# Sizing up antibody swaps against a LuxR family transcriptional regulator

The surface this antibody Fv covers is a compact patch on a LuxR family transcriptional regulator from Pseudomonadota: two helical stretches, the turn between them and a short loop leading in. It offers both side chains to pack against and backbone groups for hydrogen bonding.

Target sequence: MPRLTPTQIKVLRGVHSGLLNKQIAFDLGIAEATVKVHMTALMRKLNVRNRTQAAIVAQGLAIGGS

Starting antibody: VH: EVQLVQSGAEVKKPGESLKISCKGSGYTFPDDPTGWVRQMPGKGLEWMGMILAKYNKSRYSPSFQGQVTISADKSITTAYLQWSSLKASDTAMYYCARVRRLDKSWIMDPWGQGTLVTVSS VL: DIVMTQTPLSSPVTLGQPASISCRSSQSLVEPMGHNILSWLQQRPGQPPRLLIYKASNRFSGVPDRFSGSGAGTDFTLKISRVEAEDVGVYYCMQTDEAPYTFGGGTKVEIK

Predicted starting complex, target first:
Amino acid sequence: MPRLTPTQIKVLRGVHSGLLNKQIAFDLGIAEATVKVHMTALMRKLNVRNRTQAAIVAQGLAIGGS
Amino acid sequence: EVQLVQSGAEVKKPGESLKISCKGSGYTFPDDPTGWVRQMPGKGLEWMGMILAKYNKSRYSPSFQGQVTISADKSITTAYLQWSSLKASDTAMYYCARVRRLDKSWIMDPWGQGTLVTVSS
Amino acid sequence: DIVMTQTPLSSPVTLGQPASISCRSSQSLVEPMGHNILSWLQQRPGQPPRLLIYKASNRFSGVPDRFSGSGAGTDFTLKISRVEAEDVGVYYCMQTDEAPYTFGGGTKVEIK
């Protein structure tokens, strides 16, 4: 299991929930540019190439579990 | 010109409800959050929360969660701060401010002129 | 929540002399791009706050060059090189590095 930072987990949870980067930025109270940096970092840690693959990995990790 | 214009001063009694407004102009209001800040008499500034009207999403400071309601009406570019039952300790100046991006950071600029709320028996 | 601590509480200054205000945060304000997400605000008597400095050291548009910000991480300073009568008011540091946004307690600058 890759070690994601608490912020990276929150970003990944937003991705799994289908939120746009702007919505994730608002939820965390950070700039959208900062969300993009976190996205790049978490995708490298998860070894995925895009947002869709990240969402699939998040589902397997139970990040978006009820 | 970018402006935030707030509703006028209020004098209320404990237990009464209140809704104050902040009208934004000169920018795409729904795209930028509107924040609310309290300043108790003679005290500093406290961030209460903000709303992103485009998605109808609000976020509150833990200290104010459940104490107030922040809402917006996109069609008239107006944000609201609302109490269901005022307390004397709600006596304060309330500011709204535009939360916007500047050079890859969030800033609060401009600020509204403030709404003085006085709650006394 | 990030706690912001300002010193001094009051800074009486002779006209034309410098003023220096300190702000310390309970955690680093550095975000992943390396910016320090710390702002300085001025509130003149009877007025709303206005932005002076953003990202610790960037002067906001229309702010006189006698105002400067410095610092990084958890320690930040606002300096006024030569205090003028119009600089009387309360100065706040504010972090917007993460919600909830938080302010320092304020520093009152006054002419003695």

Antibody residues are marked heavy or light and numbered sequentially along each chain, with no antibody numbering scheme. Every structure here is computed rather than measured, as is every gain, loss or tie. Each round makes its swaps on the current lead, the best design so far, beginning with the starting antibody.

## Round 1

Problem: Heavy W106, in CDR-H3, rests against target I30 and A31 and hydrogen-bonds to the I30 backbone. What does heavy W106V do?

Solution: Predicted binding is far stronger, and the variant becomes the current lead. Valine gives up the hydrogen bond but still meets both residues. A compact hydrophobic group probably fits this turn better than a bulky ring.

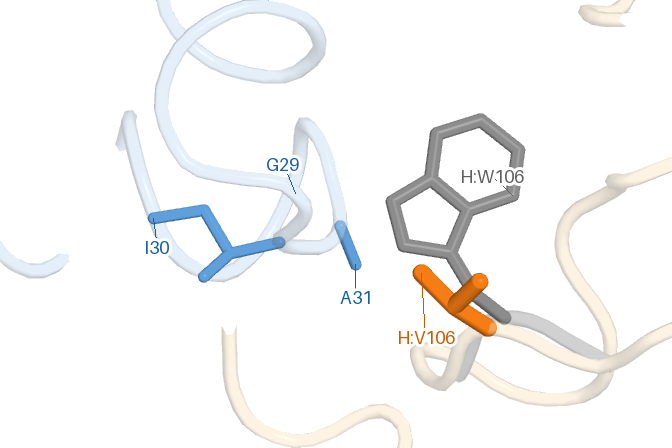
Heavy W106V beside target G29, I30 and A31, with the old side chain gray, the new one orange and target residues blue. These views use one predicted model apiece and draw its polar contacts as dashes; only those that persist from model to model count as bonds in the text.

## Round 2

Problem: Heavy L52 in CDR-H2 touches target F26, while light Y101 in CDR-L3 lies against target G29 and hydrogen-bonds to its backbone. How do heavy L52Y and light Y101V fare together?

Solution: The pair comes out far behind in the prediction and is dropped. No reliable bound arrangement emerges. Valine lacks the hydroxyl and reach of light Y101, a plausible cause, though the swaps are not separated here.

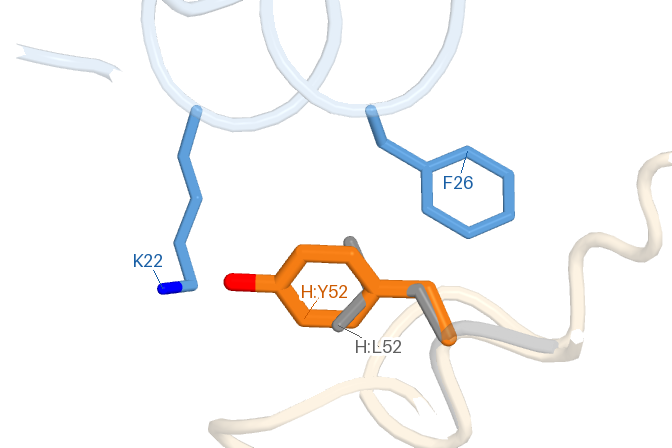
Heavy L52Y near target K22 and F26, overlaid on the earlier design's pose.

## Round 3

Problem: In CDR-H2, heavy K57 contacts target Q23 and F26 and forms a salt bridge with target D27; heavy S58 only grazes F26. What follows from heavy K57R with S58I?

Solution: Predicted affinity increases, and both swaps are carried forward. Arginine keeps lysine's contacts and adds packing against target L19 and D27, while isoleucine stays marginal. The broad guanidinium group may help by covering more surface with the same charge, but a contribution from isoleucine cannot be excluded.

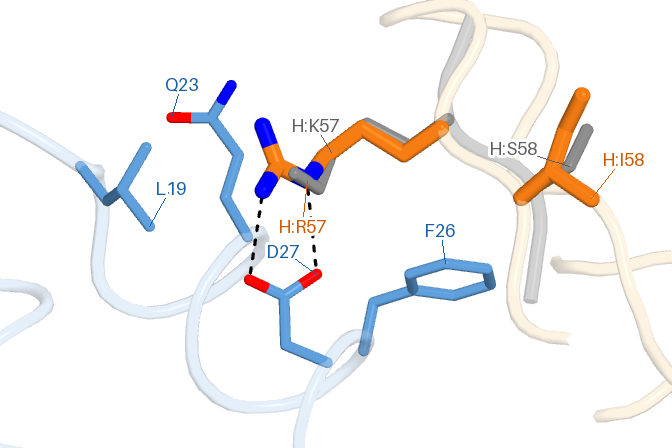
Heavy K57R and S58I with target L19, Q23, F26 and D27.

## Round 4

Problem: Heavy M50 leans on target F26, heavy I51 skims it, and heavy R57 pairs with target D27. What happens with heavy M50S, I51V and R57I, all in CDR-H2?

Solution: The variant underperforms badly in silico, so the lead stands. Its placement on the target is uncertain. Serine offers little to an aromatic ring and isoleucine cannot form a salt bridge, so either swap could be costly.

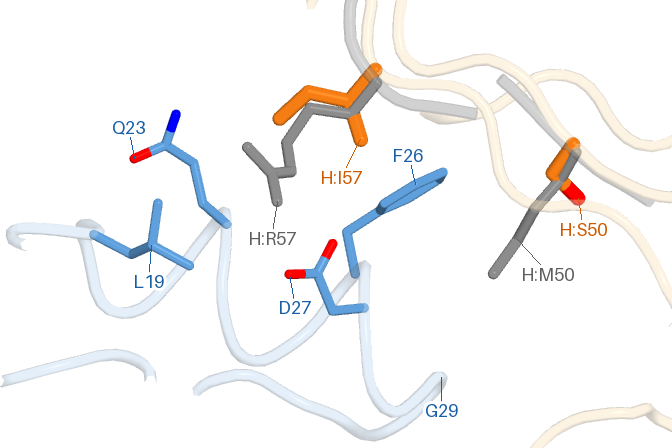
Heavy R57I and M50S near target L19, Q23, F26, D27 and G29, overlaid on the earlier design's pose.

## Round 5

Problem: Heavy P33 in CDR-H1 and heavy R57 both meet target F26, while light E31 in CDR-L1 brushes target T34. How does a design with heavy P33I, heavy R57F and light E31Y compare?

Solution: Predicted binding is much weaker, and none of the swaps is kept. The modelled complex is too uncertain to read contacts from. Losing arginine's pairing with target D27, or proline's rigid shape, may outweigh any added hydrophobic surface.

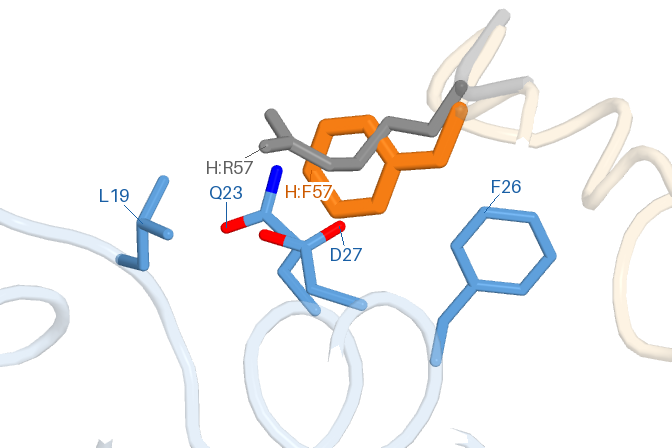
Heavy R57F near target L19, Q23, F26 and D27, overlaid on the earlier design's pose.

## Round 6

Problem: Heavy M50 and R59 contact target F26, and R59 also hydrogen-bonds to the target D27 backbone. Light P32 in CDR-L1 sits against target T34, V37 and H38. What comes of heavy M50V, heavy R59I and light P32W?

Solution: Predicted affinity decreases sharply, leaving the lead in place. The antibody finds no dependable position. Isoleucine cannot supply arginine's hydrogen bond, valine shortens the reach toward F26, and tryptophan may crowd the helix; any of these could contribute.

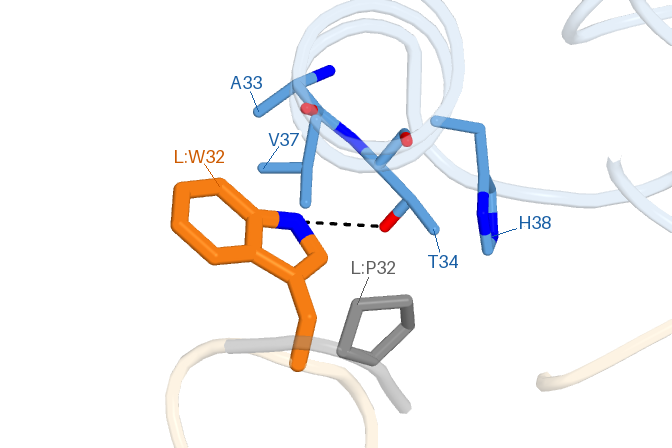
Light P32W with target A33, T34, V37 and H38.

## Round 7

Problem: Light E31 makes only glancing contact with target T34. What is the effect of light E31D?

Solution: Predicted binding is essentially unchanged, and the lead keeps glutamate. Aspartate is just as peripheral and carries the same charge, suggesting that the acid's length matters little.

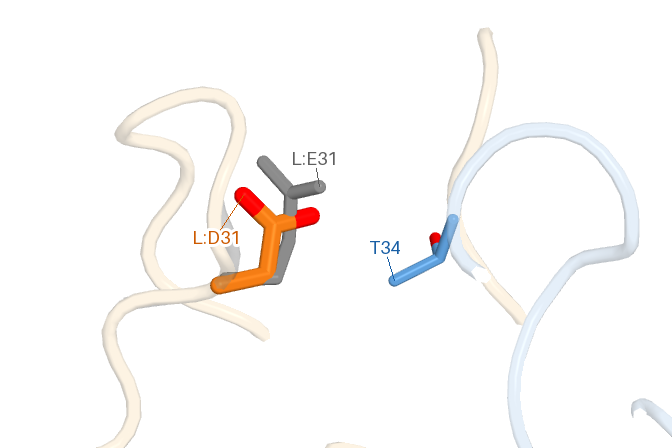
Light E31D beside target T34.

## Round 8

Problem: Light E98, in CDR-L3, lies at the fringe of target L28, G29 and I30. Where does light E98G leave the design?

Solution: It comes out about level in the prediction and is not adopted. Glycine retains the same faint contacts, so the glutamate side chain probably adds little here.

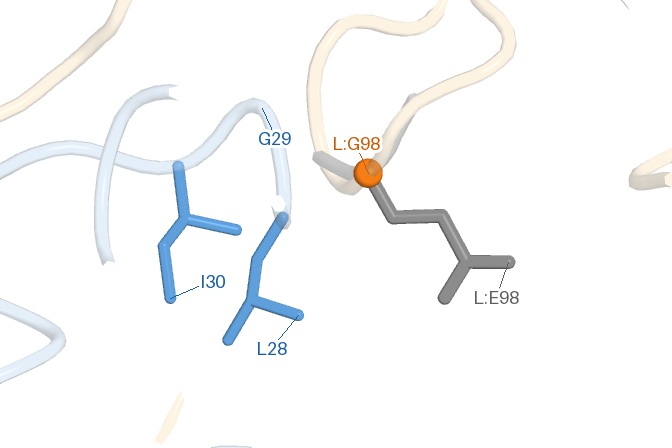
Light E98G with target L28, G29 and I30.

## Round 9

Problem: Light E31 still only brushes target T34. How does the hydrophobic swap light E31I perform?

Solution: Predicted binding is reduced, and the swap is discarded. Isoleucine does settle against T34, but light P32 loses that contact and heavy K104 loses its contact with target A33. The local gain appears to cost more packing elsewhere than it is worth.

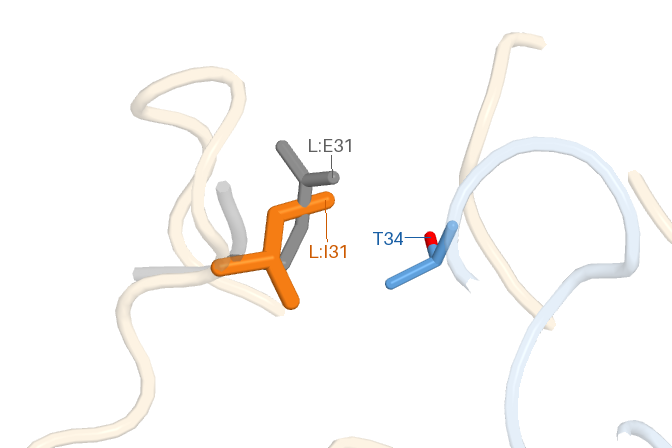
Light E31I beside target T34.

## Round 10

Problem: Heavy M50 and R59 border target F26, with R59 bonded to the target D27 backbone, and heavy V106 covers target I30 and A31. What do heavy M50S, R59E and V106Y produce?

Solution: This combination falls far behind in the prediction, and the lead is retained. No trustworthy pose is available. Glutamate could repel D27, serine likely thins the packing around F26, and tyrosine returns bulk to a position where valine outperforms tryptophan in silico.

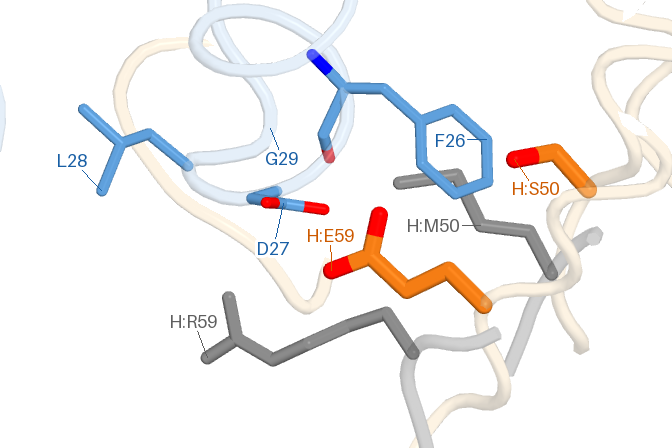
Heavy R59E and M50S with target F26, D27, L28 and G29.

## Round 11

Problem: Heavy L52 touches target F26, heavy A53 has no consistent partner, and heavy K104 in CDR-H3 rests on target A33. What results from heavy L52Y, A53L and K104G?

Solution: The trio underperforms in silico and is set aside. Tyrosine still meets F26, leucine remains unengaged, and glycine merely skims target A31 and T34. Heavy Y55 gains contact with target K22, while heavy D31 loses its backbone hydrogen bond there. That loss and the missing lysine packing are plausible causes.

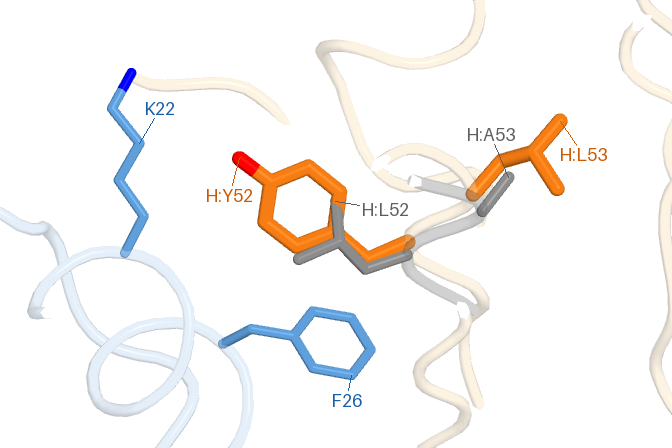
Heavy L52Y and A53L with target K22 and F26.

## Round 12

Problem: Heavy R101 in CDR-H3 forms a salt bridge with target E32. Light M33 in CDR-L1 contacts target A33, T34 and V37, and light D97 in CDR-L3 grazes target G29 and I30. How do heavy R101E, light M33A and light D97Y fare?

Solution: Predicted binding is improved, and all three swaps join the lead. Despite the like charge nearby, glutamate lies against target A31 and hydrogen-bonds to the backbone of target E32 and A33. The new alanine makes no lasting contact, the tyrosine stays peripheral, and heavy L52 gains contact with target K22.

Backbone NH groups at the start of a helix are good partners for a carboxylate, which may outweigh the repulsion. This round alone cannot assign the credit.

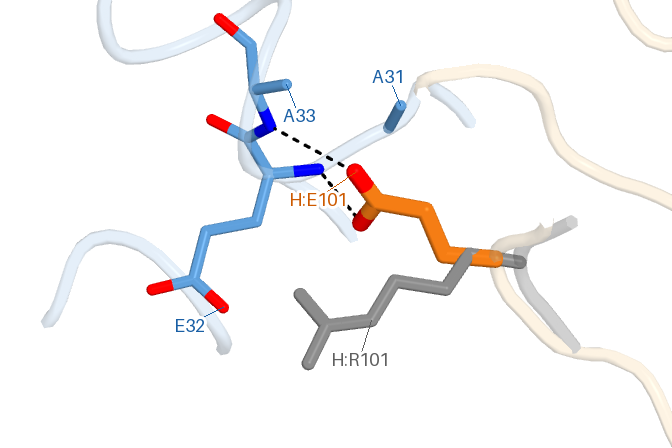
Heavy R101E with target A31, E32 and A33.

## Round 13

Problem: Heavy D31 in CDR-H1 has a backbone hydrogen bond to target K22, heavy E101 bonds to target E32 and A33, and light A99 in CDR-L3 pairs backbone to backbone with target L28. What follows from heavy D31V, heavy E101M and light A99F?

Solution: Predicted affinity decreases, so the lead holds. The bonds to K22 and L28 survive. Methionine touches target A31 but lacks glutamate's hydrogen bonds, a likely source of the decline. Elsewhere, heavy R59 gains packing against target D27 and heavy L52 parts from K22.

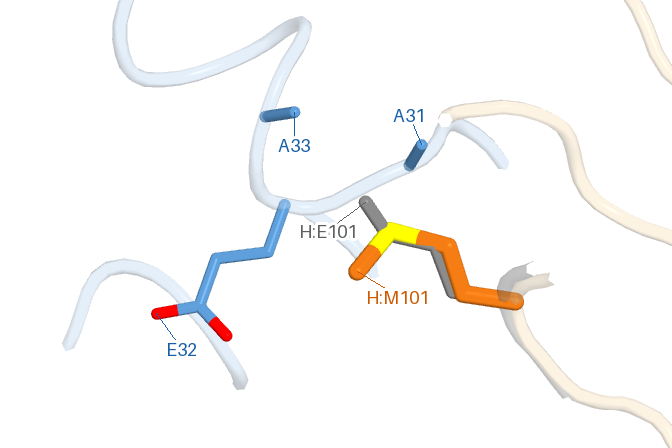
Heavy E101M with target A31, E32 and A33.

## Round 14

Problem: Again heavy D31 bonds to target K22, and heavy E101 to the backbone of target E32 and A33. What happens with heavy D31W and the reversal E101R?

Solution: Predicted binding is weaker, and neither swap stays. Tryptophan rests on K22 without the hydrogen bond, and arginine finds no stable partner, not even its former salt bridge. Heavy L52 loses target K22, and heavy K104 loses target A33. This fits a preference for glutamate's backbone bonds, though tryptophan may share the blame.

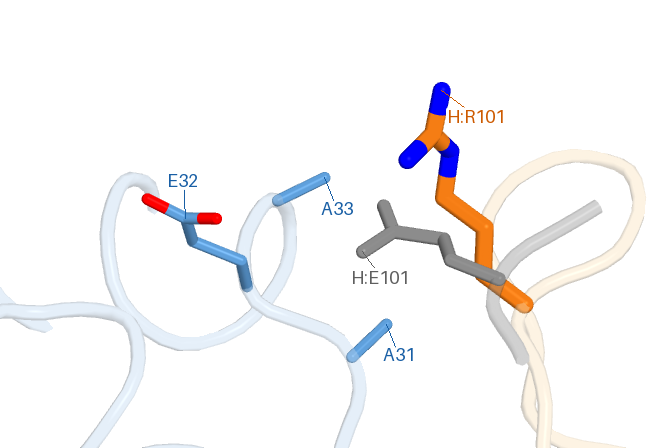
Heavy E101R with target A31, E32 and A33.

## Round 15

Problem: Heavy I51 scarcely reaches target F26. What does heavy I51F do?

Solution: Predicted affinity holds about steady, and the lead keeps isoleucine. Phenylalanine engages F26 no further, while heavy Y55 replaces heavy L52 against target K22. The side chain at heavy 51 probably points away from the interface.

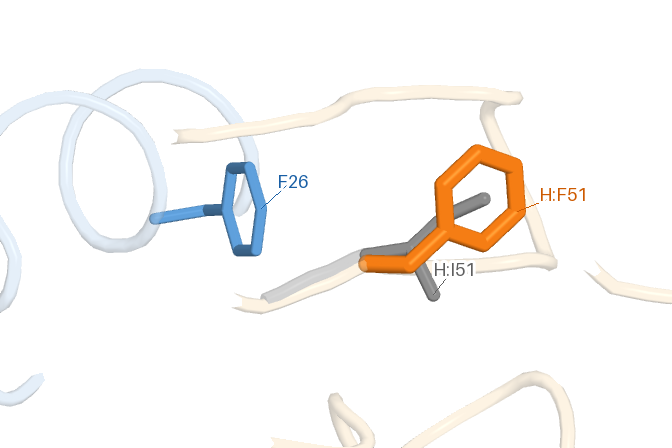
Heavy I51F beside target F26.

## Round 16

Problem: Heavy L52 contacts target K22 and F26, light P32 meets target V37 and H38, and light T96 in CDR-L3 brushes target G29. How do heavy L52Y, light P32V and light T96V compare with the lead?

Solution: They roughly tie in silico and are not taken up. Each new residue keeps its predecessor's contacts, although heavy D31 loses its bond to K22. Tyrosine thus seems tolerable at heavy 52, pointing suspicion toward its companion swaps in rounds 2 and 11.

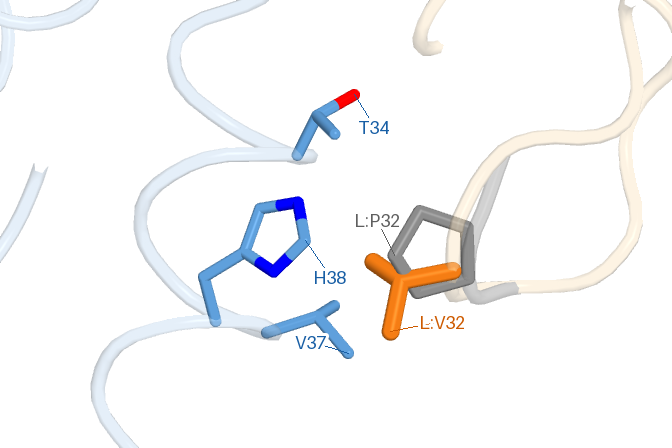
Light P32V with target T34, V37 and H38.

## The resulting design and what the target wants

The best design overall is the lead from round 12, carrying heavy K57R, S58I, R101E and W106V with light M33A and D97Y. Its predicted binding is far stronger than the starting antibody's, and its interface is modelled with confidence.

Final sequence: VH: EVQLVQSGAEVKKPGESLKISCKGSGYTFPDDPTGWVRQMPGKGLEWMGMILAKYNRIRYSPSFQGQVTISADKSITTAYLQWSSLKASDTAMYYCARVRELDKSVIMDPWGQGTLVTVSS VL: DIVMTQTPLSSPVTLGQPASISCRSSQSLVEPAGHNILSWLQQRPGQPPRLLIYKASNRFSGVPDRFSGSGAGTDFTLKISRVEAEDVGVYYCMQTYEAPYTFGGGTKVEIK

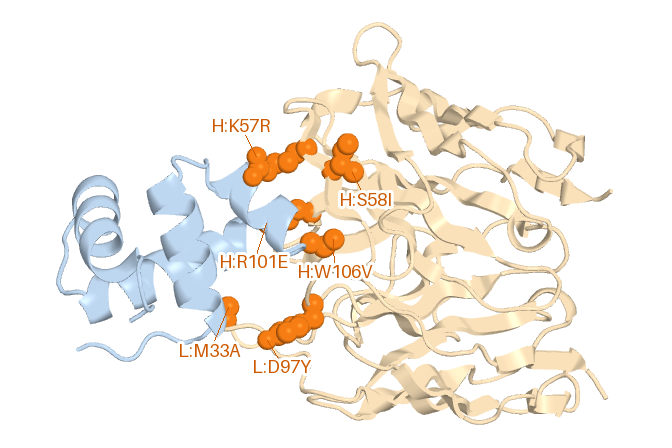
The whole final complex, with the target pale blue, the antibody pale orange and side chains that differ from the start as orange spheres.

Around target F26, the predictions favor nonpolar packing from heavy P33, M50 and L52, with heavy Y55 covering nearby target L20 and Q23. Arginines at heavy 57 and 59 extend that packing and engage target D27 through a salt bridge and a bond to its backbone, respectively.

At the turn, they favor compact heavy V106 against target I30 and A31, light Y101 bonded to target G29, and the light A99 backbone paired with target L28. Along the next helix, the preferred design has a hydrogen-bond acceptor at heavy 101, the long heavy K104 against target A33, and a small nonpolar residue at light 32 against target V37 and H38.

The predictions argue against a large aromatic at heavy 106 and isoleucine at light 31. They also disfavor shortening heavy M50, making heavy 57 or 59 hydrophobic, making heavy 59 acidic, and removing the hydrogen-bonding groups of heavy E101 or light Y101. Those latter cautions rest on combined swaps, so the cost of each alone remains an inference.